# An antibody Fv against a four-helix bundle protein

The starting design was an antibody Fv set against a four-helix bundle protein from Bacteroidota, possibly one domain of a larger protein. All structures and outcomes described here were computed, and none was measured.

Target sequence: MTKEELISRFRDFAIANAELIASLPFNIINKNYSNQLIRCSSSSSANYRAACRAKSTADFINKLKIVEEELDETLHFLDLLKHFNNDLSREIAELEKEGNELLSIIVSAINTIRNKIKT

Starting design: VH: EVQLVESGGALVQPGRSLRLSCAASGFTFENVEMHWVRQAPGKGLEWVSGISSNSYQKGYADSVKGRFTISRDNAKNSLYLQVNSLRAEDTALYYCVKDRGDDDDDFLSADALDYWGQGTLVTVSS VL: DIVMTQFPLSLPVTPGEPASISCRSSQSLLFFFGNYTLDWYLQKPGQSPQLLIYLAKFRYSGVPDRFSGSGSGTDFTLKISRVEAEDVGVYYCMQSLDIITFGQGTRLEIK

In silico complex, binder last:
């Protein structure tokens, strides 16, 4: 998977989370969790783009760790929204699947780079 | 200072449409949830619609669902309400309303409607 | 929708005397951390509404300390310790736990 393909995939993920938010009932719980979800899902995309412009290997790893953190937080708010919106659990589960796949890719990239540094 | 200036209210026949506008200034409009609240002559307040800062969440009172559409243009600091298929019971003064917006890190904030415009009058009469 | 009911609908008061306005919701307004999503607004004659109290008990900036809010669950009260002439108008309670709804209003008048 190319760097450009993964950038596009993160962008599509951020858009898909925003589209989920647009389908939620307009109530205080959904408003609060949605504000967090859109922030962290958008930040994961923005920080991956920043990682692709890293100035050093250490900078790259640090930016990928930020992406990992933002993805983990995104999955957290998706789980909370799933709890309060049971009728949308299938749609939310599809986003959780993509979020977990992106997270696995980021963790694997960090581990690969760490192993290269050690050798 | 916060200012909210509504426009677009008019006298119209039932079944017609209007577009209400609100020009906002004195705060970071793109960070703030916005609302429309109406007041029929001599009557109480009725919430009509709300929109999140990024437009991804919108809400409508049951009395206007399917007929009214809220929107915003953050580049122009403007809030809109498209009001279609107008009925006599839609006759009211329509207020543009700012949510307080919580600058604190409290992600569990509730709505508080801290600034209200002067309103724009919609009269629906045959 | 959550129905908000105010009492009384009309409240004549003598200047300098206390006033109390009640608001009841059709369901609990409890939100996380013990907060209640209830506000109080005042609409003075010929003016737009203004925020007085949010989250049942917190005074908005610039609101005199003679105004206080209290209550929990479904029952809420706005108190004015000493009514002044400038307090004349219609008071509304509002809930924001779900789709925003207002009470019918309480008209406070000087007798």
């Amino acid at each position: 998977m190319t760097k450009e393909e993964l950038i596009s995939r993160f962008r599509d993920f951020a858009i898909a989370n925003a589209e989920l938010i647009a389908s939620l009932p307009f109530n205080i719980i959904n408003k609060n969790y949605s504000n967090q979800l859109i922030r962290c899902s958008s930040s994961s995309s923005a920080n991956y783009r920043a990682a692709c412009r890293a100035k050093s290997t250490a900078d790259f790893i640090n930016k990928l760790k930020i992406v990992e953190e933002e993805l983990d937080e995104t999955l957290h708010f998706l789980d909370l929204l799933k709890h309060f919106n049971n009728d949308l659990s299938r749609e939310i589960a599809e986003l959780e699947k993509e979020g977990n796949e992106l997270l696995s890719i980021i963790v694997s990239a960090i581990n690969t780079i760490r192993n290269k540094i050690k050798t | 200072e916060v200012q909210l200036v509504e426009s677009g209210g008019a006298l119209v026949q039932p079944g017609r449409s209007l577009r209400l506008s609100c020009a906002a200034s004195g705060f970071t409009f793109e960070n703030v949830e916005m609302h429309w609240v109406r007041q029929a002559p001599g009557k109480g307040l009725e919430w009509v619609s709300g929109i999140s800062s990024n437009s991804y969440q919108k809400g409508y009172a049951d009395s206007v669902k399917g007929r009214f559409t809220i929107s915003r243009d953050n580049a122009k600091n403007s809030l809109y309400l498209q009001v279609n298929s107008l009925r006599a019971e839609d006759t009211a003064l329509y207020y543009c309303v700012k949510d307080r917006g919580d600058d604190d890190d409290d992600f569990l904030s509730a709505d508080a409607l801290d600034y209200w415009g002067q309103g724009t009058l919609v009269t629906v009469s045959s | 929708d959550i129905v908000m009911t105010q009492f009384p609908l009309s409240l004549p008061v003598t200047p300098g005397e206390p006033a109390s306005i009640s608001c009841r919701s059709s369901q609990s307004l409890l939100f996380f951390f013990g907060n209640y999503t209830l506000d109080w607004y005042l609409q003075k004659p010929g003016q737009s509404p203004q925020l007085l109290i949010y989250l049942a008990k917190f005074r908005y900036s610039g609101v005199p300390d003679r105004f206080s809010g209290s209550g929990s669950g479904t029952d809420f009260t706005l108190k004015i310790s000493r009514v002044e002439a400038e307090d004349v108008g219609v008071y509304y309670c509002m809930q924001s736990l779900d789709i925003i709804t207002f009470g019918q209003g309480t008209r406070l008048e000087i007798k």

Numbering runs sequentially along each chain and follows no antibody scheme.

The Fv sat over the target's L24–N27 loop and its flanking helices. Heavy-chain E33 and D111 formed salt bridges with target K31, while heavy-chain W47 and light-chain I99 lay against target F26. Heavy-chain CDR-H2 reached target A18, I21 and I38, and CDR-H3 hydrogen-bonded to target N32. Light-chain CDR-L1 covered target I28, I29 and Y33.

Each design below was built on the best so far, called the current lead, and compared with it.

## Heavy-chain Y56L and Q57M

Swapping Y56L and Q57M in CDR-H2 gave a design predicted to bind better, which became the current lead. Heavy-chain L56 kept the tyrosine's contacts with target A18 and I38 and added I21. Heavy-chain M57 retained target I21, F26 and K31 and also reached L24 and N30, while heavy-chain H35 newly met target F26. Flexible, nonpolar side chains plausibly suited this largely hydrophobic patch, though neither swap was tested alone.

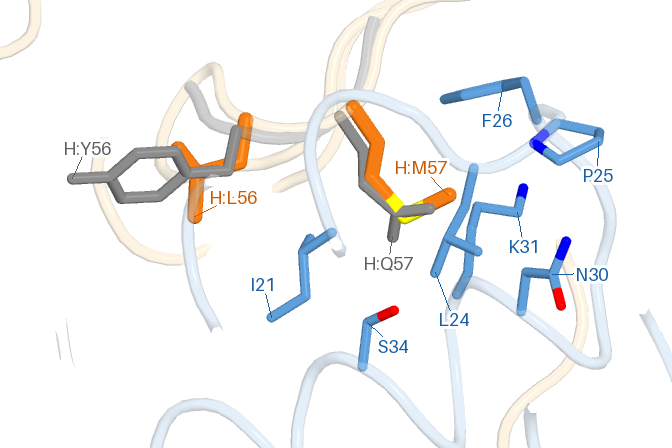
Heavy-chain Y56L and Q57M near target I21, L24, F26, N30 and K31, with old side chains gray, new ones orange and target residues blue. In every panel, a dashed line is a polar contact in that particular model; only those that persist from model to model count as bonds in the text.

## Heavy-chain G59S and light-chain T37V

Heavy-chain G59S with light-chain T37V underperformed badly in silico and was dropped. The new serine in CDR-H2 pressed against target F26 and the valine in CDR-L1 against target I28, both previously only grazed. However, heavy-chain H35 and W47 lost F26, and heavy-chain L56 lost target A18. The serine may have displaced F26 from a better seat.

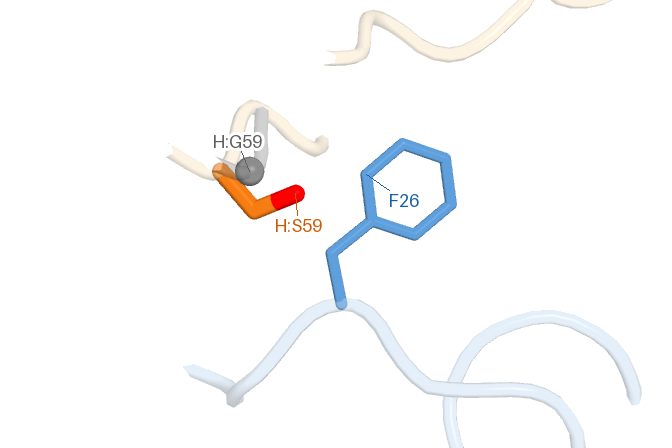
Heavy-chain G59S beside target F26.

## Heavy-chain G50P and L56V

The CDR-H2 swaps G50P and L56V were expected to hurt greatly, so the current lead stayed. Heavy-chain G50 had skimmed target F26, and L56 had covered target A18, I21 and I38. The new complex could not be modelled reliably, so contacts offered no explanation. Proline restricts the backbone and removes an amide hydrogen, which this position may not tolerate.

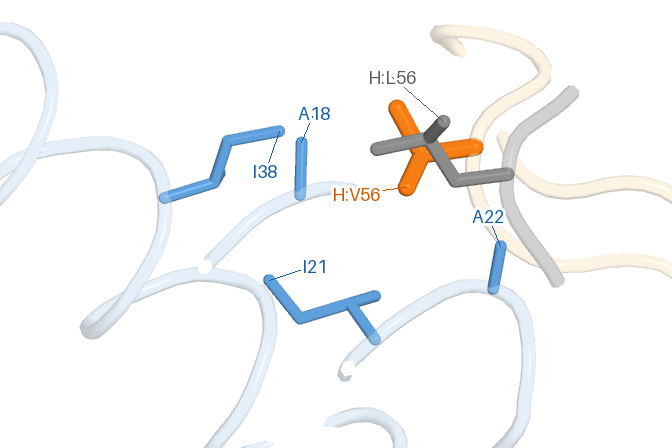
Heavy-chain L56V with target A18, I21, A22 and I38.

## Heavy-chain S52T and light-chain I99G

With heavy-chain S52T and light-chain I99G, the design outperformed the current lead in silico and replaced it. Both old residues had only brushed target F26 in that lead. T52 in CDR-H2 now rested against target K31, and G99 in CDR-L3 made a backbone-to-backbone hydrogen bond with F26. Losing a side chain may have let the two backbones approach, although the credit belonged to the pair.

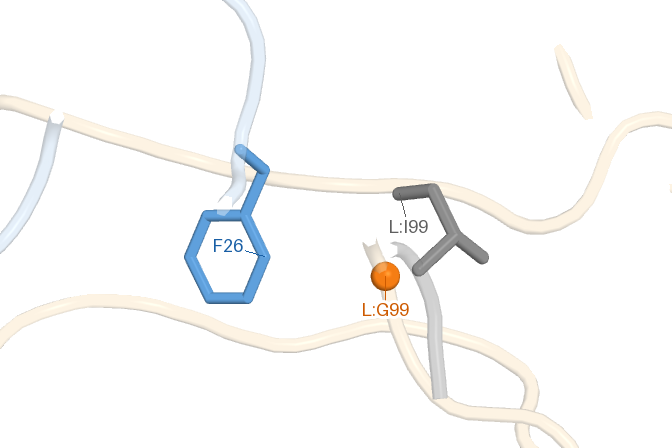
Light-chain I99G beside target F26.

## Heavy-chain M57F and A110Y

Predicted binding became far worse with heavy-chain M57F and A110Y, and both were discarded. F57 in CDR-H2 kept the methionine's contacts and added target I21 and S34, but heavy-chain H35 lost target F26. Y110 in CDR-H3 hardly reached target I28, just like the alanine. Either ring may have crowded the site.

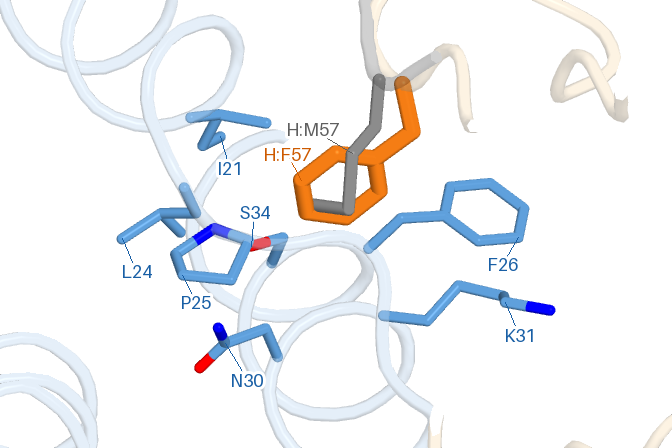
Heavy-chain M57F among target I21, L24, F26, N30, K31 and S34.

## Heavy-chain L56V and F107L, light-chain S96L

Combining heavy-chain L56V and F107L with light-chain S96L was expected to hurt, and the current lead held. The shorter V56 no longer reached target A18. L107 in CDR-H3 settled against target N32, which the phenylalanine had only skimmed, while heavy-chain S109 lost its backbone hydrogen bond to N32. Light-chain position 96 remained marginal to target I28. Either lost contact could have contributed.

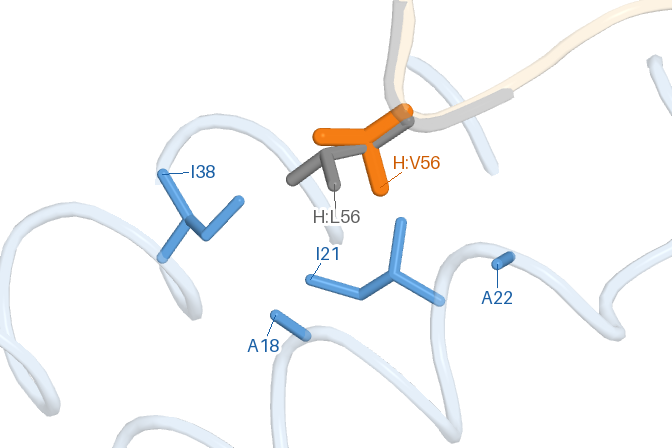
Heavy-chain L56V alongside target A18, I21, A22 and I38.

## Heavy-chain L56Y, light-chain F58N and G99I

Heavy-chain L56Y with light-chain F58N and G99I was predicted to bind far worse and was set aside. Two of these swaps restored starting residues. Y56 gave up target I21, and I99 traded the backbone bond with target F26 for nonpolar contact. Light-chain L97 also lost its backbone bond to target I28, and light-chain F32 lost target Y33. Position 58 in CDR-L2 made no stable target contact either way. The losses suggested that close backbone pairing along CDR-L3 mattered.

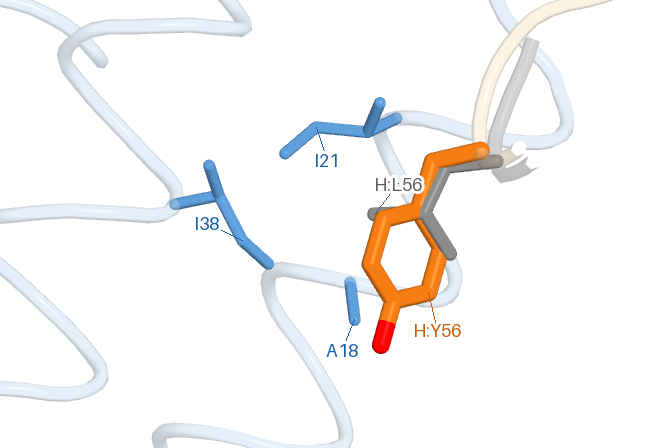
Heavy-chain L56Y with target A18, I21 and I38.

## Light-chain F32R and L97S

Light-chain F32R and L97S left predicted binding about the same, and neither was carried forward. R32 in CDR-L1 lost the phenylalanine's contact with target Y33, while S97 in CDR-L3 preserved the backbone bond to target I28. That bond evidently did not need leucine, and the Y33 contact appeared dispensable, unless the swaps offset each other.

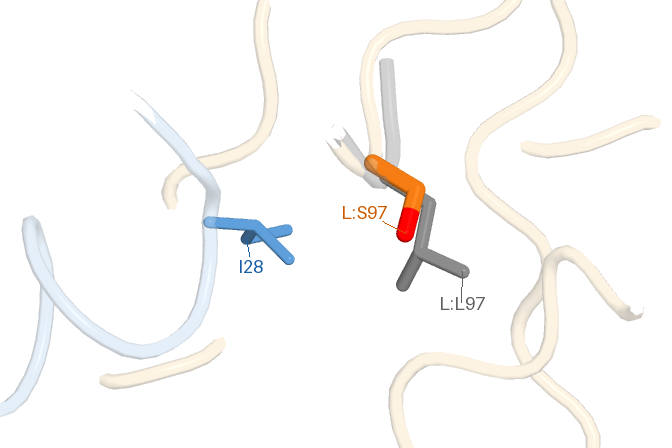
Light-chain L97S beside target I28.

## Light-chain S96D and D98E

The CDR-L3 swaps S96D and D98E underperformed in silico and were not kept. Light-chain D98 had lain against target N27, which the longer glutamate scarcely reached. D96, like serine, only grazed target I28, and light-chain F32 gained target I29. The looser fit at N27, or an added charge near nonpolar I28, may have been responsible.

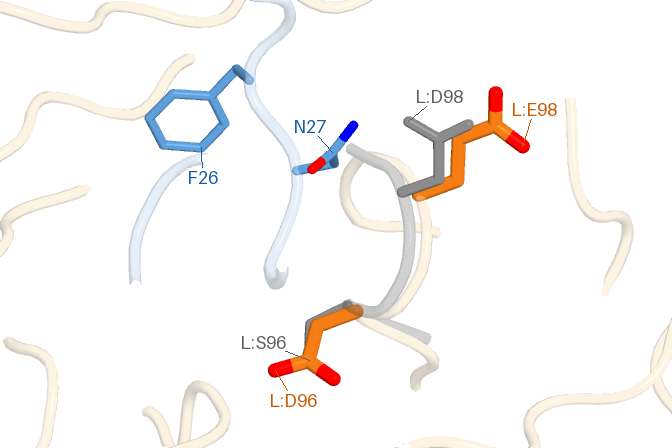
Light-chain S96D and D98E near target F26 and N27.

## Heavy-chain D104Y, light-chain Y60A and L97Y

Together, heavy-chain D104Y and light-chain Y60A and L97Y were expected to help, and this design became the current lead. Y97 kept the backbone bond to target I28 and added nonpolar contact with that residue. Neither position 104 in CDR-H3 nor position 60 in CDR-L2 contacted the target consistently, before or after. Y97 offered the most visible explanation, but indirect effects of the others remained possible.

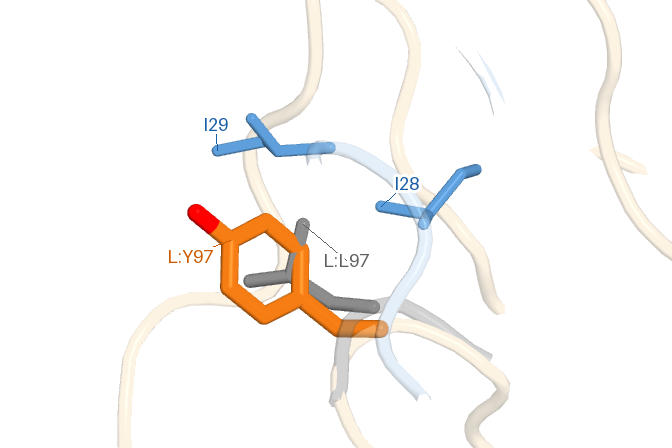
Light-chain L97Y with target I28 and I29.

## Heavy-chain E33T and S109T

The design carrying heavy-chain E33T and S109T was predicted to bind much worse and was dropped. T33 in CDR-H1 lost the salt bridge to target K31, and T109 in CDR-H3 lost the backbone bond to target N32. The Fv shifted, leaving T109 loosely near target T57, A58, I61 and I117, and light-chain Y97 lost its nonpolar contact with target I28. The lost polar links had probably helped fix the orientation.

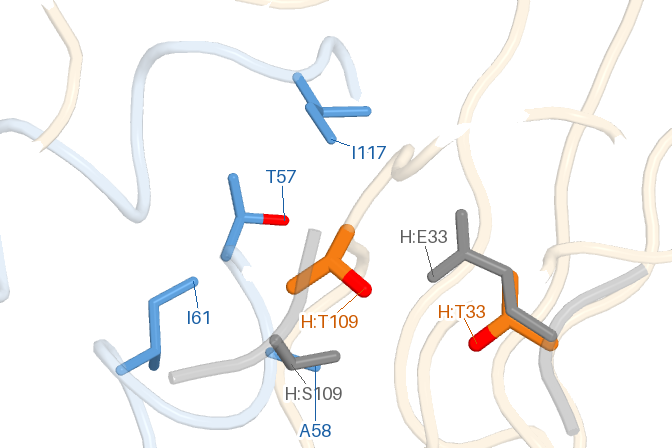
Heavy-chain E33T and S109T, with the old binder laid onto the new pose and target T57, A58, I61 and I117 drawn.

## Heavy-chain G59Y and light-chain F31I

Pairing heavy-chain G59Y with light-chain F31I underperformed by a wide margin in silico, leaving the current lead in place. Y59 met target F26, as did light-chain I100, but heavy-chain H35 lost it. Heavy-chain T52 lost target K31, and heavy-chain M57 exchanged target L24 for S34. Light-chain I31 held target I28 but not I29. As with serine, a side chain at heavy-chain position 59 seemed to disturb the seating of F26.

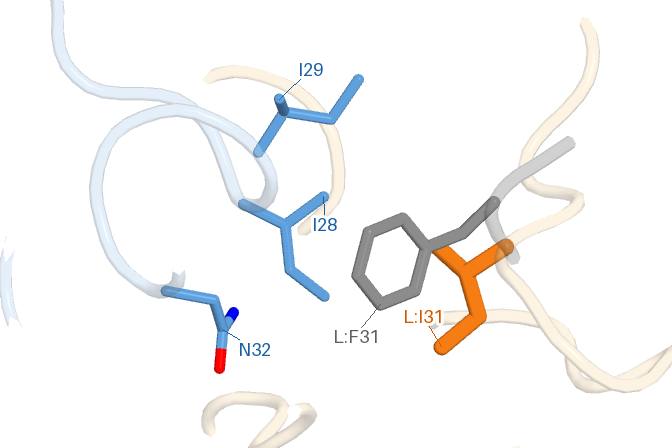
Light-chain F31I near target I28, I29 and N32.

## Heavy-chain G50W and light-chain D98L

Heavy-chain G50W and light-chain D98L were expected to hurt severely and were discarded. The glycine had bordered target F26, and the aspartate had contacted target N27. No dependable placement emerged, so the new contacts were unknown. Tryptophan, like proline before it, may not have fitted where glycine sat, and leucine removed a polar partner for N27.

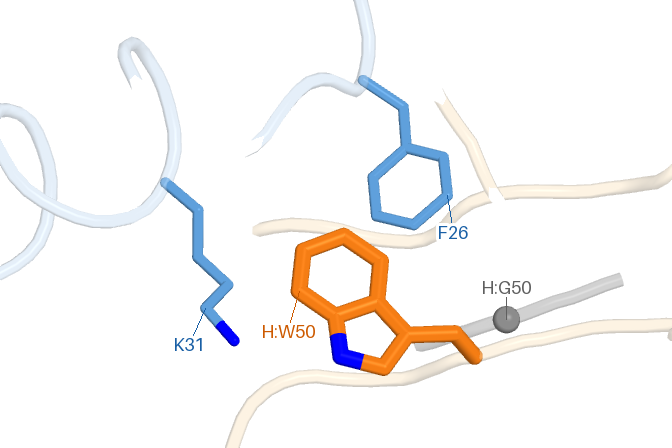
Heavy-chain G50W with target F26 and K31.

## Heavy-chain E33D, L56I and S109W

Heavy-chain E33D, L56I and S109W gave a design predicted to bind worse, which was not kept. D33 preserved the salt bridge to target K31 but lost glutamate's additional packing there. I56 added target A22, and W109 kept the backbone bond to target N32 while also leaning against it. The shorter acid may have cost something, but the contacts did not clearly explain the decline.

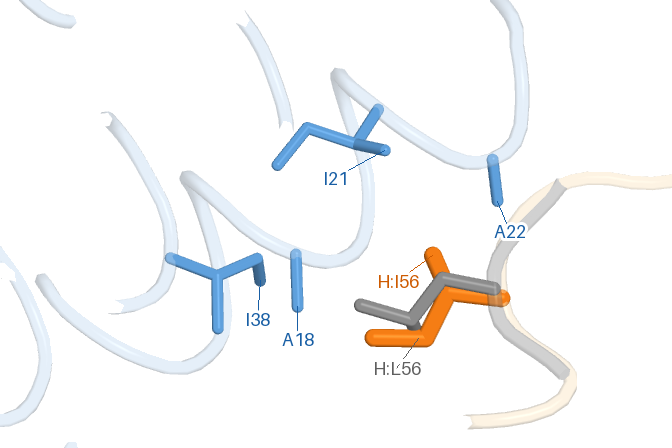
Heavy-chain L56I with target A18, I21, A22 and I38.

## The final design

The best design carried heavy-chain S52T, Y56L, M57 in place of Q57, and D104Y, with light-chain Y60A, L97Y and I99G. It was predicted to bind far better than the start, with a confidently modelled interface.

Final design: VH: EVQLVESGGALVQPGRSLRLSCAASGFTFENVEMHWVRQAPGKGLEWVSGITSNSLMKGYADSVKGRFTISRDNAKNSLYLQVNSLRAEDTALYYCVKDRGDDYDDFLSADALDYWGQGTLVTVSS VL: DIVMTQFPLSLPVTPGEPASISCRSSQSLLFFFGNYTLDWYLQKPGQSPQLLIYLAKFRASGVPDRFSGSGSGTDFTLKISRVEAEDVGVYYCMQSYDGITFGQGTRLEIK

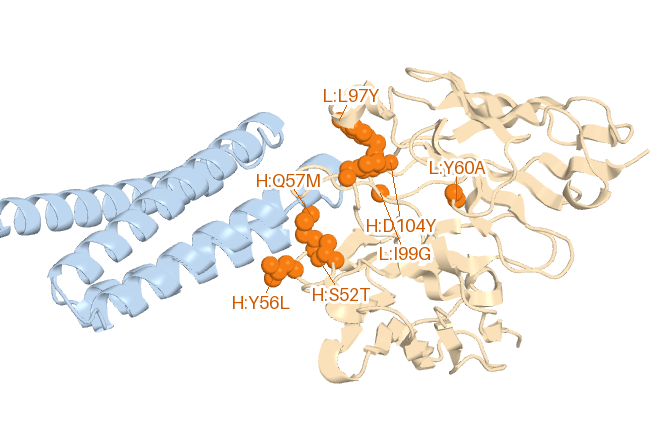
The whole final complex, with the target pale blue, the binder pale orange and side chains that differ from the start as orange spheres.

## What this target wants from a binder

Since swaps always came in groups, preferences at single positions were inferences. The predictions favored seating target F26 against heavy-chain H35 and W47, with glycines at heavy-chain 50 and 59 apparently leaving it room. Target K31 was best served by acidic heavy-chain E33 and D111, with T52 alongside. The patch around target A18, I21, L24 and I38 suited the flexible, nonpolar heavy-chain L56 and M57.

The models also favored backbone hydrogen bonds from light-chain G99 to target F26, light-chain Y97 to target I28, and heavy-chain S109 to target N32. Aromatic light-chain F31 and Y97 covered target I28, and the short, polar light-chain D98 met target N27.

The predictions argued against replacing those glycines, removing the charge at heavy-chain 33, or putting rings at heavy-chain 56 and 57. New contacts seemed a poor trade whenever they unseated target F26 or cost a backbone bond.